# Tuning a minibinder against a polymerase nucleotidyl transferase domain-containing protein

The target is a polymerase nucleotidyl transferase domain-containing protein.

Target sequence: MKLIKPEEHLAIAEFKQKIIDKFGRAEVTIFGSKARGNENVYSDIDLLVLLEGEVNNSIEEEIFDLGFEVELKYDVILGIVIYSKKFWNSSGKLLPLYNNISREGIIVQ

Starting binder: ESRRTRHNNELLAIAEADLAEVERVVRDRGGPPESAEELLEEMARKVDKLKAYIARAGKLYDRRMARRAAQ

Predicted structure:
């Protein structure tokens, strides 16, 4: 069962839109227990953010702040992992996280 | 709040496992020092940034919850 509640869907959608509004094209993918279909409705939401441009400390801080706003608005907890699309599709393939997301990730439309 | 702390520690563990795997691969390959160093620095930077965010977000969350309770 995909146990993403309506409020959680809204939170994810708003988060993605805020990133796009500020940074342009981005891919957002759900991973972790929510993606695996864990039946626990209290599972937190883990999100991979892939940006078209480069990622630096300032950009990451801005994205974490956007996520924090959404967390407070919808009363959810977001785990946010950020990479550039270029890194993810090259060196990122070495990461254990890459294998996990390739196996179970759900892309946010 | 203890859910948030637990979740944040889980995310940090993921980032640290990723760094450790990169360290292992770089050590075992003996690849070009420059590209290997840059990859290691990027992963270490990621870990450090996540640690800083977790600390900052915890403080901001606590202030928000205190404000809501006062209302």
């Amino acid at each position: 069962m995909k146990l993403i509640k309506p409020e959680e869907h809204l939170a994810i959608a708003e988060f993605k839109q805020k990133i796009i509004d500020k940074f342009g094209r981005a891919e957002v993918t759900i991973f972790g227990s929510k993606a695996r279909g864990n039946e626990n409705v209290y599972s937190d939401i883990d999100l991979l953010v892939l940006l078209e441009g480069e990622v630096n400390n300032s950009i990451e801080e801005e994205i974490f702040d956007l996520g924090f706003e959404v967390e407070l608005k919808y009363d959810v907890i977001l785990g946010i992992v950020i990479y550039s699309k270029k890194f993810w599709n090259s060196s990122g393939k070495l990461l254990p996280l890459y294998n996990n997301i390739s196996r179970e990730g759900i892309i946010v439309q | 709040e203890s859910r948030r702390t637990r979740h944040n520690n889980e995310l940090l563990a993921i980032a640290e496992a990723d760094l450790a795997e990169v360290e292992r691969v770089v050590r075992d390959r003996g690849g070009p020092p420059e590209s290997a160093e840059e990859l290691l620095e990027e992963m270490a930077r990621k870990v450090d940034k996540l640690k800083a965010y977790i600390a900052r977000a915890g403080k901001l969350y606590d202030r928000r919850m205190a404000r809501r309770a006062a209302q």

All structures and binding outcomes here are computed predictions, not measurements.

## E21Q

Binder Glu21, in helix 1, rests against target Pro96. Should E21Q be considered a gain-of-binding variant?

Result: No, predicted binding is about the same. Glutamine keeps the proline contact, which apparently needs no charge.

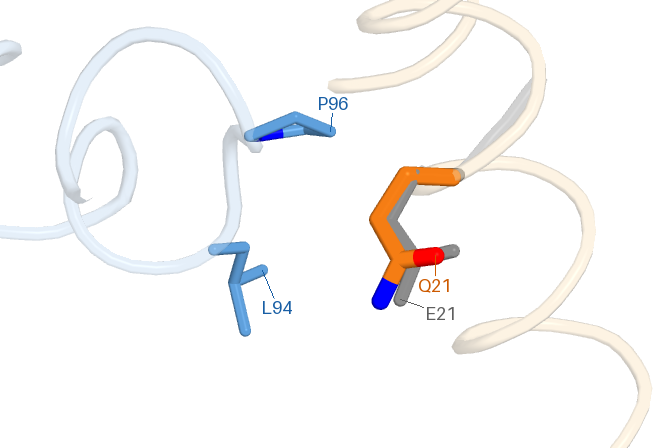
E21Q beside target Leu94 and Pro96, with the old side chain gray, the new one orange and target residues blue. Here and below, any dashes link polar atoms that lie close in one sampled model; the description keeps to bonds found in a majority of the models.

## K46V

In helix 2, binder Lys46 forms a salt bridge with target Glu60, hydrogen-bonds to the Ile82 backbone and touches Tyr83. Is K46V likely to harm binding?

Result: Yes, it is predicted to be harmful. Valine keeps only the Tyr83 contact, and new packing elsewhere seems unable to repay the lost polar bonds.

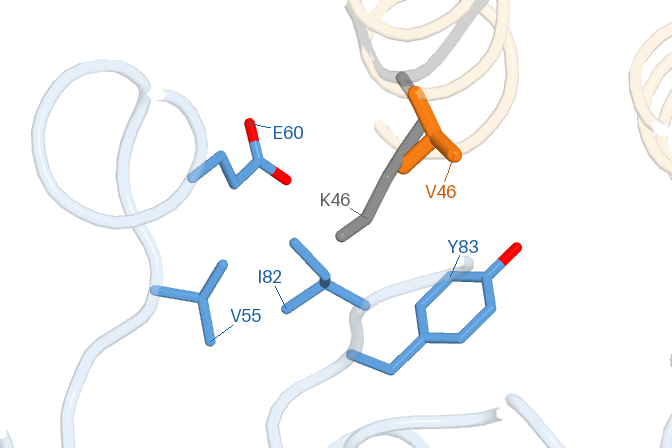
K46V with target Glu60, Ile82 and Tyr83.

## K46Y

Tyrosine now replaces the same lysine, the binder's link to target Glu60, Ile82 and Tyr83. Does K46Y strengthen binding?

Result: No, predicted binding gets far weaker, and the binder cannot be placed reliably. Like valine, tyrosine lacks the flexible, positively charged arm this site probably needs.

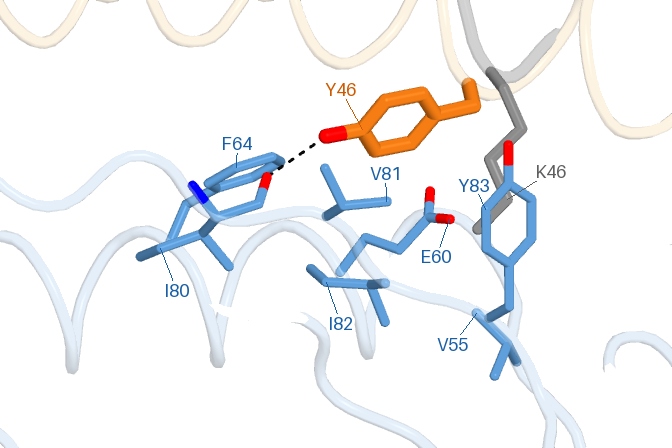
K46Y among target residues including Glu60, Ile82 and Tyr83.

## K49R

Binder Lys49, in helix 2, lies against target Asn57, Glu60 and Glu61, forming a salt bridge with the last. Does K49R leave affinity intact?

Result: Yes, predicted affinity is intact. Arginine keeps the salt bridge and the Asn57 contact, as suits a conservative swap.

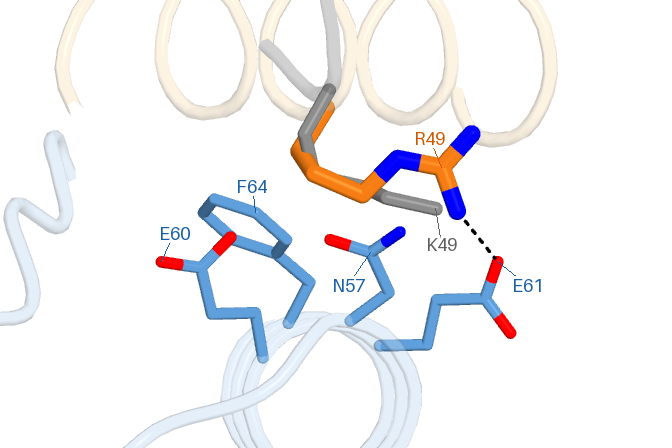
K49R with target Asn57, Glu60, Glu61 and Phe64.

## K49L

Leucine removes the charge that pairs binder Lys49 with target Glu61. Is K49L a neutral change for binding?

Result: Yes, it is modelled as neutral. Leucine touches the same three target residues plus Phe64. Either the salt bridge is worth little or nonpolar packing offsets its loss.

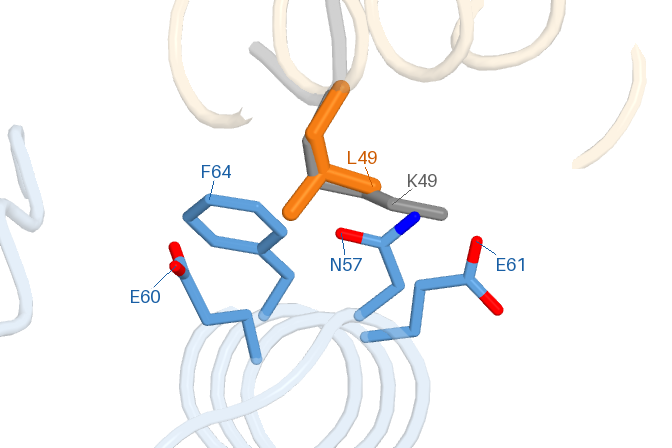
K49L with target Asn57, Glu60, Glu61 and Phe64.

## V22L

Binder Val22, in helix 1, only grazes target Leu95. Should V22L be considered a gain-of-binding variant?

Result: No, the predicted loss is large, and no dependable bound structure emerges. Contacts cannot explain this, though the larger leucine might disturb the binder's own fold.

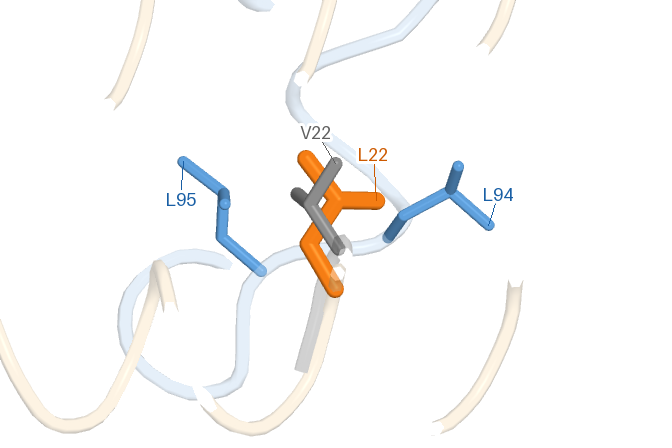
V22L near target Leu94 and Leu95.

## K49Q

The best design so far is still the starting binder, with Lys49 against target Asn57, Glu60 and Glu61. Is K49Q likely to harm binding?

Result: No, it is predicted to help, and K49Q is carried forward. Glutamine gives up Glu61 but hydrogen-bonds to the Asn57 backbone. Lysine, arginine and leucine lack this bond, so it may account for the gain.

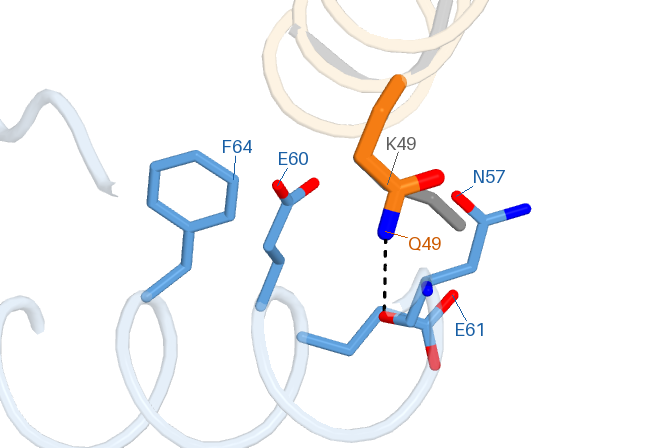
K49Q with target Asn57, Glu60, Glu61 and Phe64.

## Y53A and R56E

Along helix 2, binder Tyr53 leans on target Phe64, and binder Arg56 forms a salt bridge with target Asp65. Do Y53A and R56E together leave affinity intact?

Result: No, computed affinity drops. Neither new residue holds a lasting target contact. Alanine is probably too short, and glutamate may be repelled by Asp65, but their effects cannot be separated.

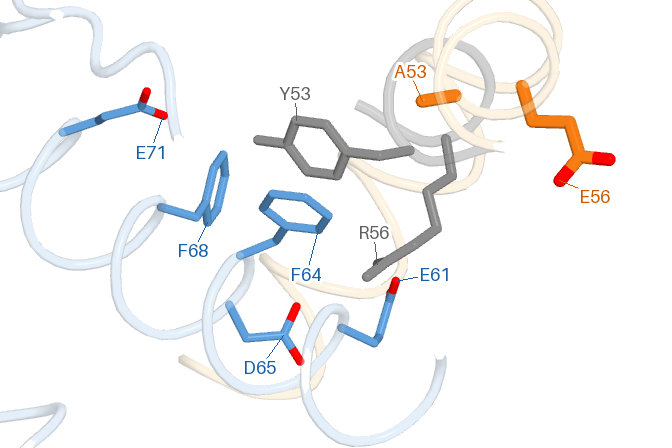
Y53A and R56E with target residues including Phe64 and Asp65.

## R4W

Early in helix 1, binder Arg4 forms a salt bridge with target Glu71. Is R4W a neutral change for binding?

Result: No, the predicted benefit is large, and R4W joins K49Q in the best design so far. Tryptophan hydrogen-bonds to Glu71 and settles against target Phe68 and Ile77. Its ring likely buries nonpolar surface while its NH satisfies the acid. Binder Leu11 and Leu50 also gain packing.

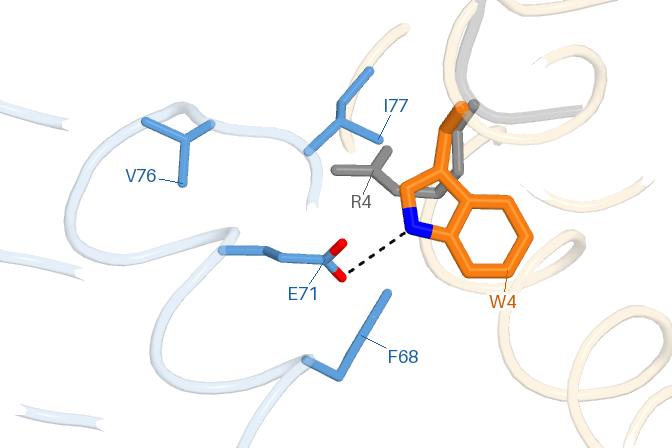
R4W with target Phe68, Glu71, Val76 and Ile77.

## I14N

Binder Ile14, in helix 1, touches target Leu97. Should I14N be considered a gain-of-binding variant?

Result: No, predicted binding is about level, so isoleucine stays. Asparagine loses the contact, which is perhaps minor or offset by shifts around target Leu94, Leu95 and Pro96.

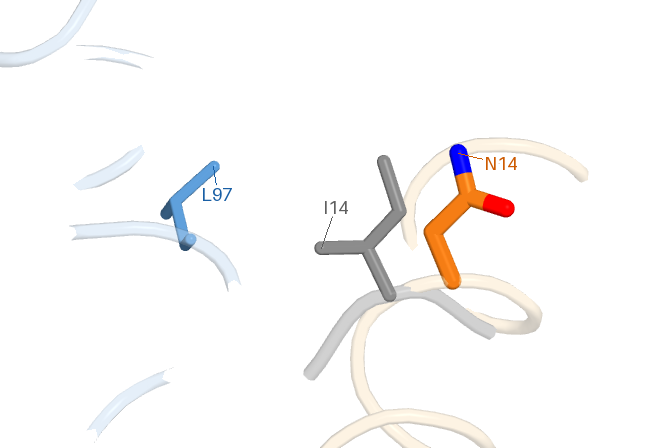
I14N beside target Leu97.

## M43W and Y53L

In helix 2, binder Met43 sits against target Phe87 and Leu95, and binder Tyr53 against target Phe64. Are M43W and Y53L together likely to harm binding?

Result: Yes, they are predicted to be very harmful. Tryptophan trades Phe87 for target Tyr83, while leucine still reaches Phe64. Helix 1 loses contacts with target Ile80, Leu95 and Leu97. Extra bulk may shift the binder, or the lost tyrosine ring may matter; neither mutation is tested alone.

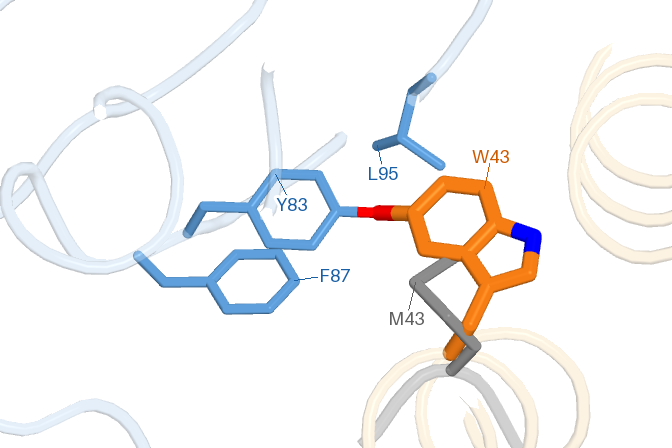
M43W with target Tyr83, Phe87 and Leu95.

## A57W

Binder Ala57, in helix 2, meets target Phe68. Does A57W strengthen binding?

Result: No, modelled binding gets weaker. Tryptophan keeps Phe68 and adds a hydrogen bond to target Asp65, so the contacts do not explain the decline. Fitting a large ring here may cause strain.

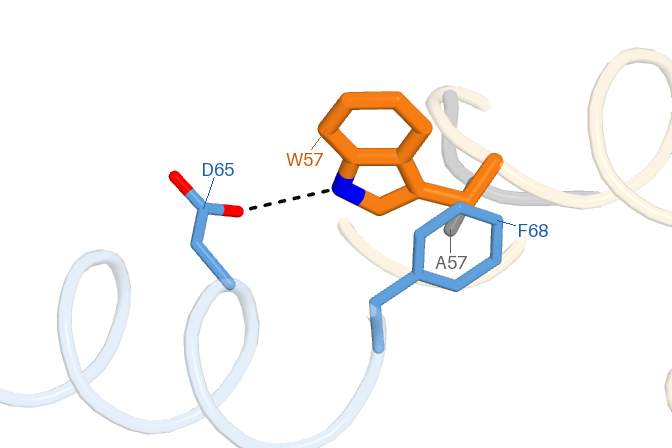
A57W with target Asp65 and Phe68.

## G31L and R64E

Binder Gly31 lies in a loop without a stable target contact, while binder Arg64, in helix 2, touches target Leu72. Do G31L and R64E together leave affinity intact?

Result: No, predicted affinity actually increases, and both are carried forward. Leucine gains no steady contact, glutamate still touches Leu72, and binder Arg68 loses a salt bridge with target Asp75. None of this explains the gain, and neither mutation can be credited alone.

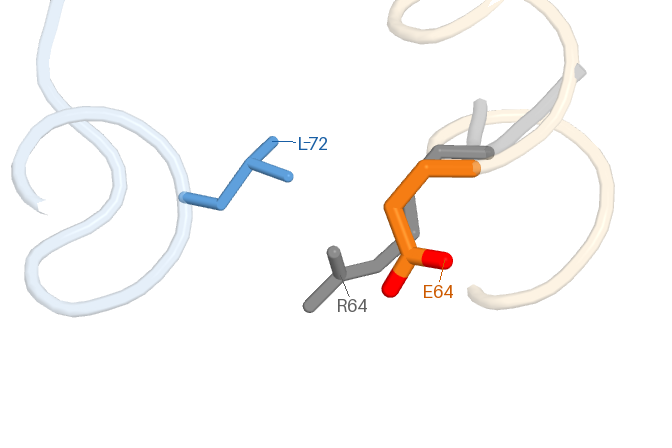
R64E beside target Leu72.

## S35Q

Binder Ser35, in helix 2, has no regular partner on the target. Is S35Q a neutral change for binding?

Result: Yes, it is predicted to be neutral, and serine stays. Glutamine just brushes target Ser91, probably too lightly to matter.

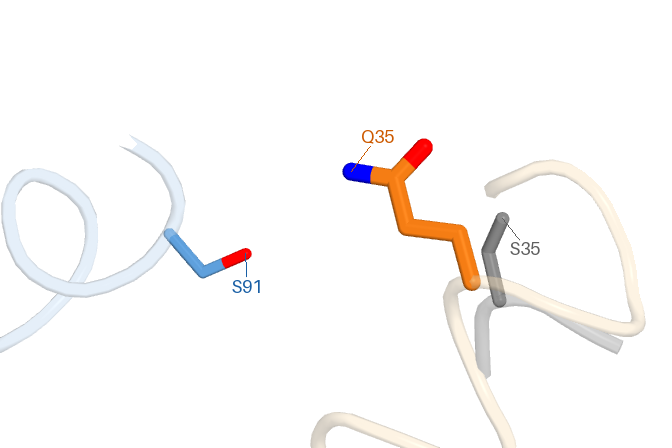
S35Q near target Ser91.

## Q49L

Binder Gln49 touches target Asn57 and hydrogen-bonds to its backbone. Should Q49L be considered a gain-of-binding variant?

Result: No, computed binding is about the same, and glutamine stays. Leucine loses the bond but spreads across target Asn57, Glu60, Glu61 and Phe64. That packing may compensate, and glutamine's earlier edge seems to depend on the surrounding design.

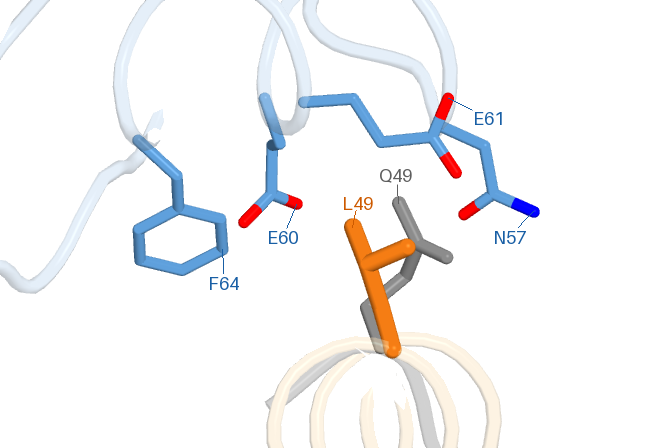
Q49L with target Asn57, Glu60, Glu61 and Phe64.

## A15L

Binder Ala15, in helix 1, makes no lasting target contact. Is A15L likely to harm binding?

Result: No, it is expected to be neutral, and alanine stays. Leucine reaches target Val81, but this extra nonpolar contact apparently adds little.

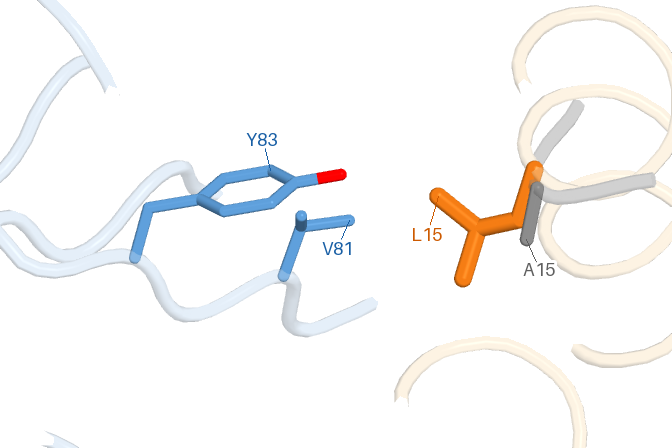
A15L with target Val81 and Tyr83.

## R3Y

Binder Arg3, in helix 1, forms a salt bridge with target Asp44 and touches Ile77. Does R3Y strengthen binding?

Result: No, predicted binding stays about the same, and arginine remains. Tyrosine hydrogen-bonds to Asp44, keeps Ile77 and lies against target Tyr42, seemingly an even trade.

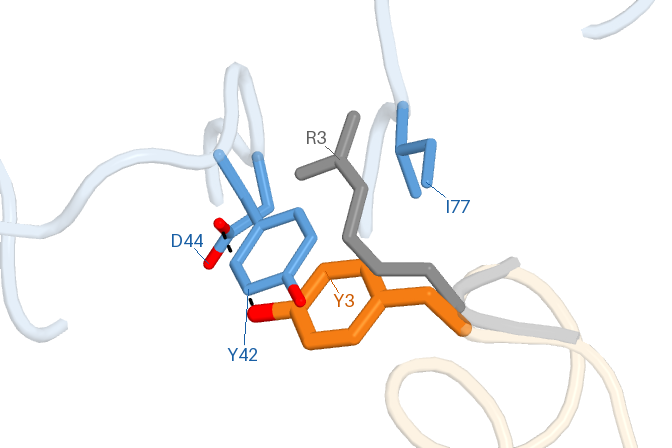
R3Y with target Tyr42, Asp44 and Ile77.

## What this target wants from a binder

The best design overall carries R4W, G31L, K49Q and R64E. It is predicted to bind far better than the starting binder, with a confidently modelled interface.

Final sequence: ESRWTRHNNELLAIAEADLAEVERVVRDRGLPPESAEELLEEMARKVDQLKAYIARAGKLYDREMARRAAQ

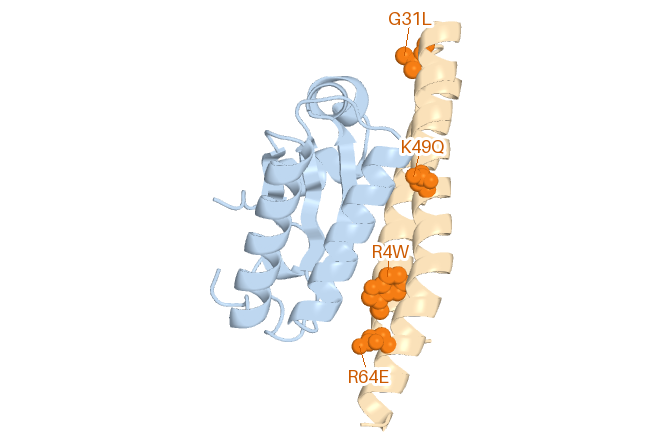
The final complex, with the target pale blue, the binder pale orange and the mutated side chains as orange spheres.

The predictions favor tryptophan at binder position 4, covering target Phe68 and Ile77 while bonding to Glu71, and lysine at 46, linking target Glu60 and the Ile82 backbone. Position 49 needs no charge: glutamine suits it, and leucine does about as well in the final design.

On the evidence of paired mutations only, they also favor keeping binder Met43 and Tyr53 against nonpolar target surface, keeping Arg56 opposite target Asp65, and combining Leu31 with Glu64 in the binder. Binder positions 3, 14, 15, 21 and 35 tolerate the replacements tried.

The predictions argue against replacing binder Lys46 or adding bulk at Val22 and Ala57, even where a larger side chain makes more contacts.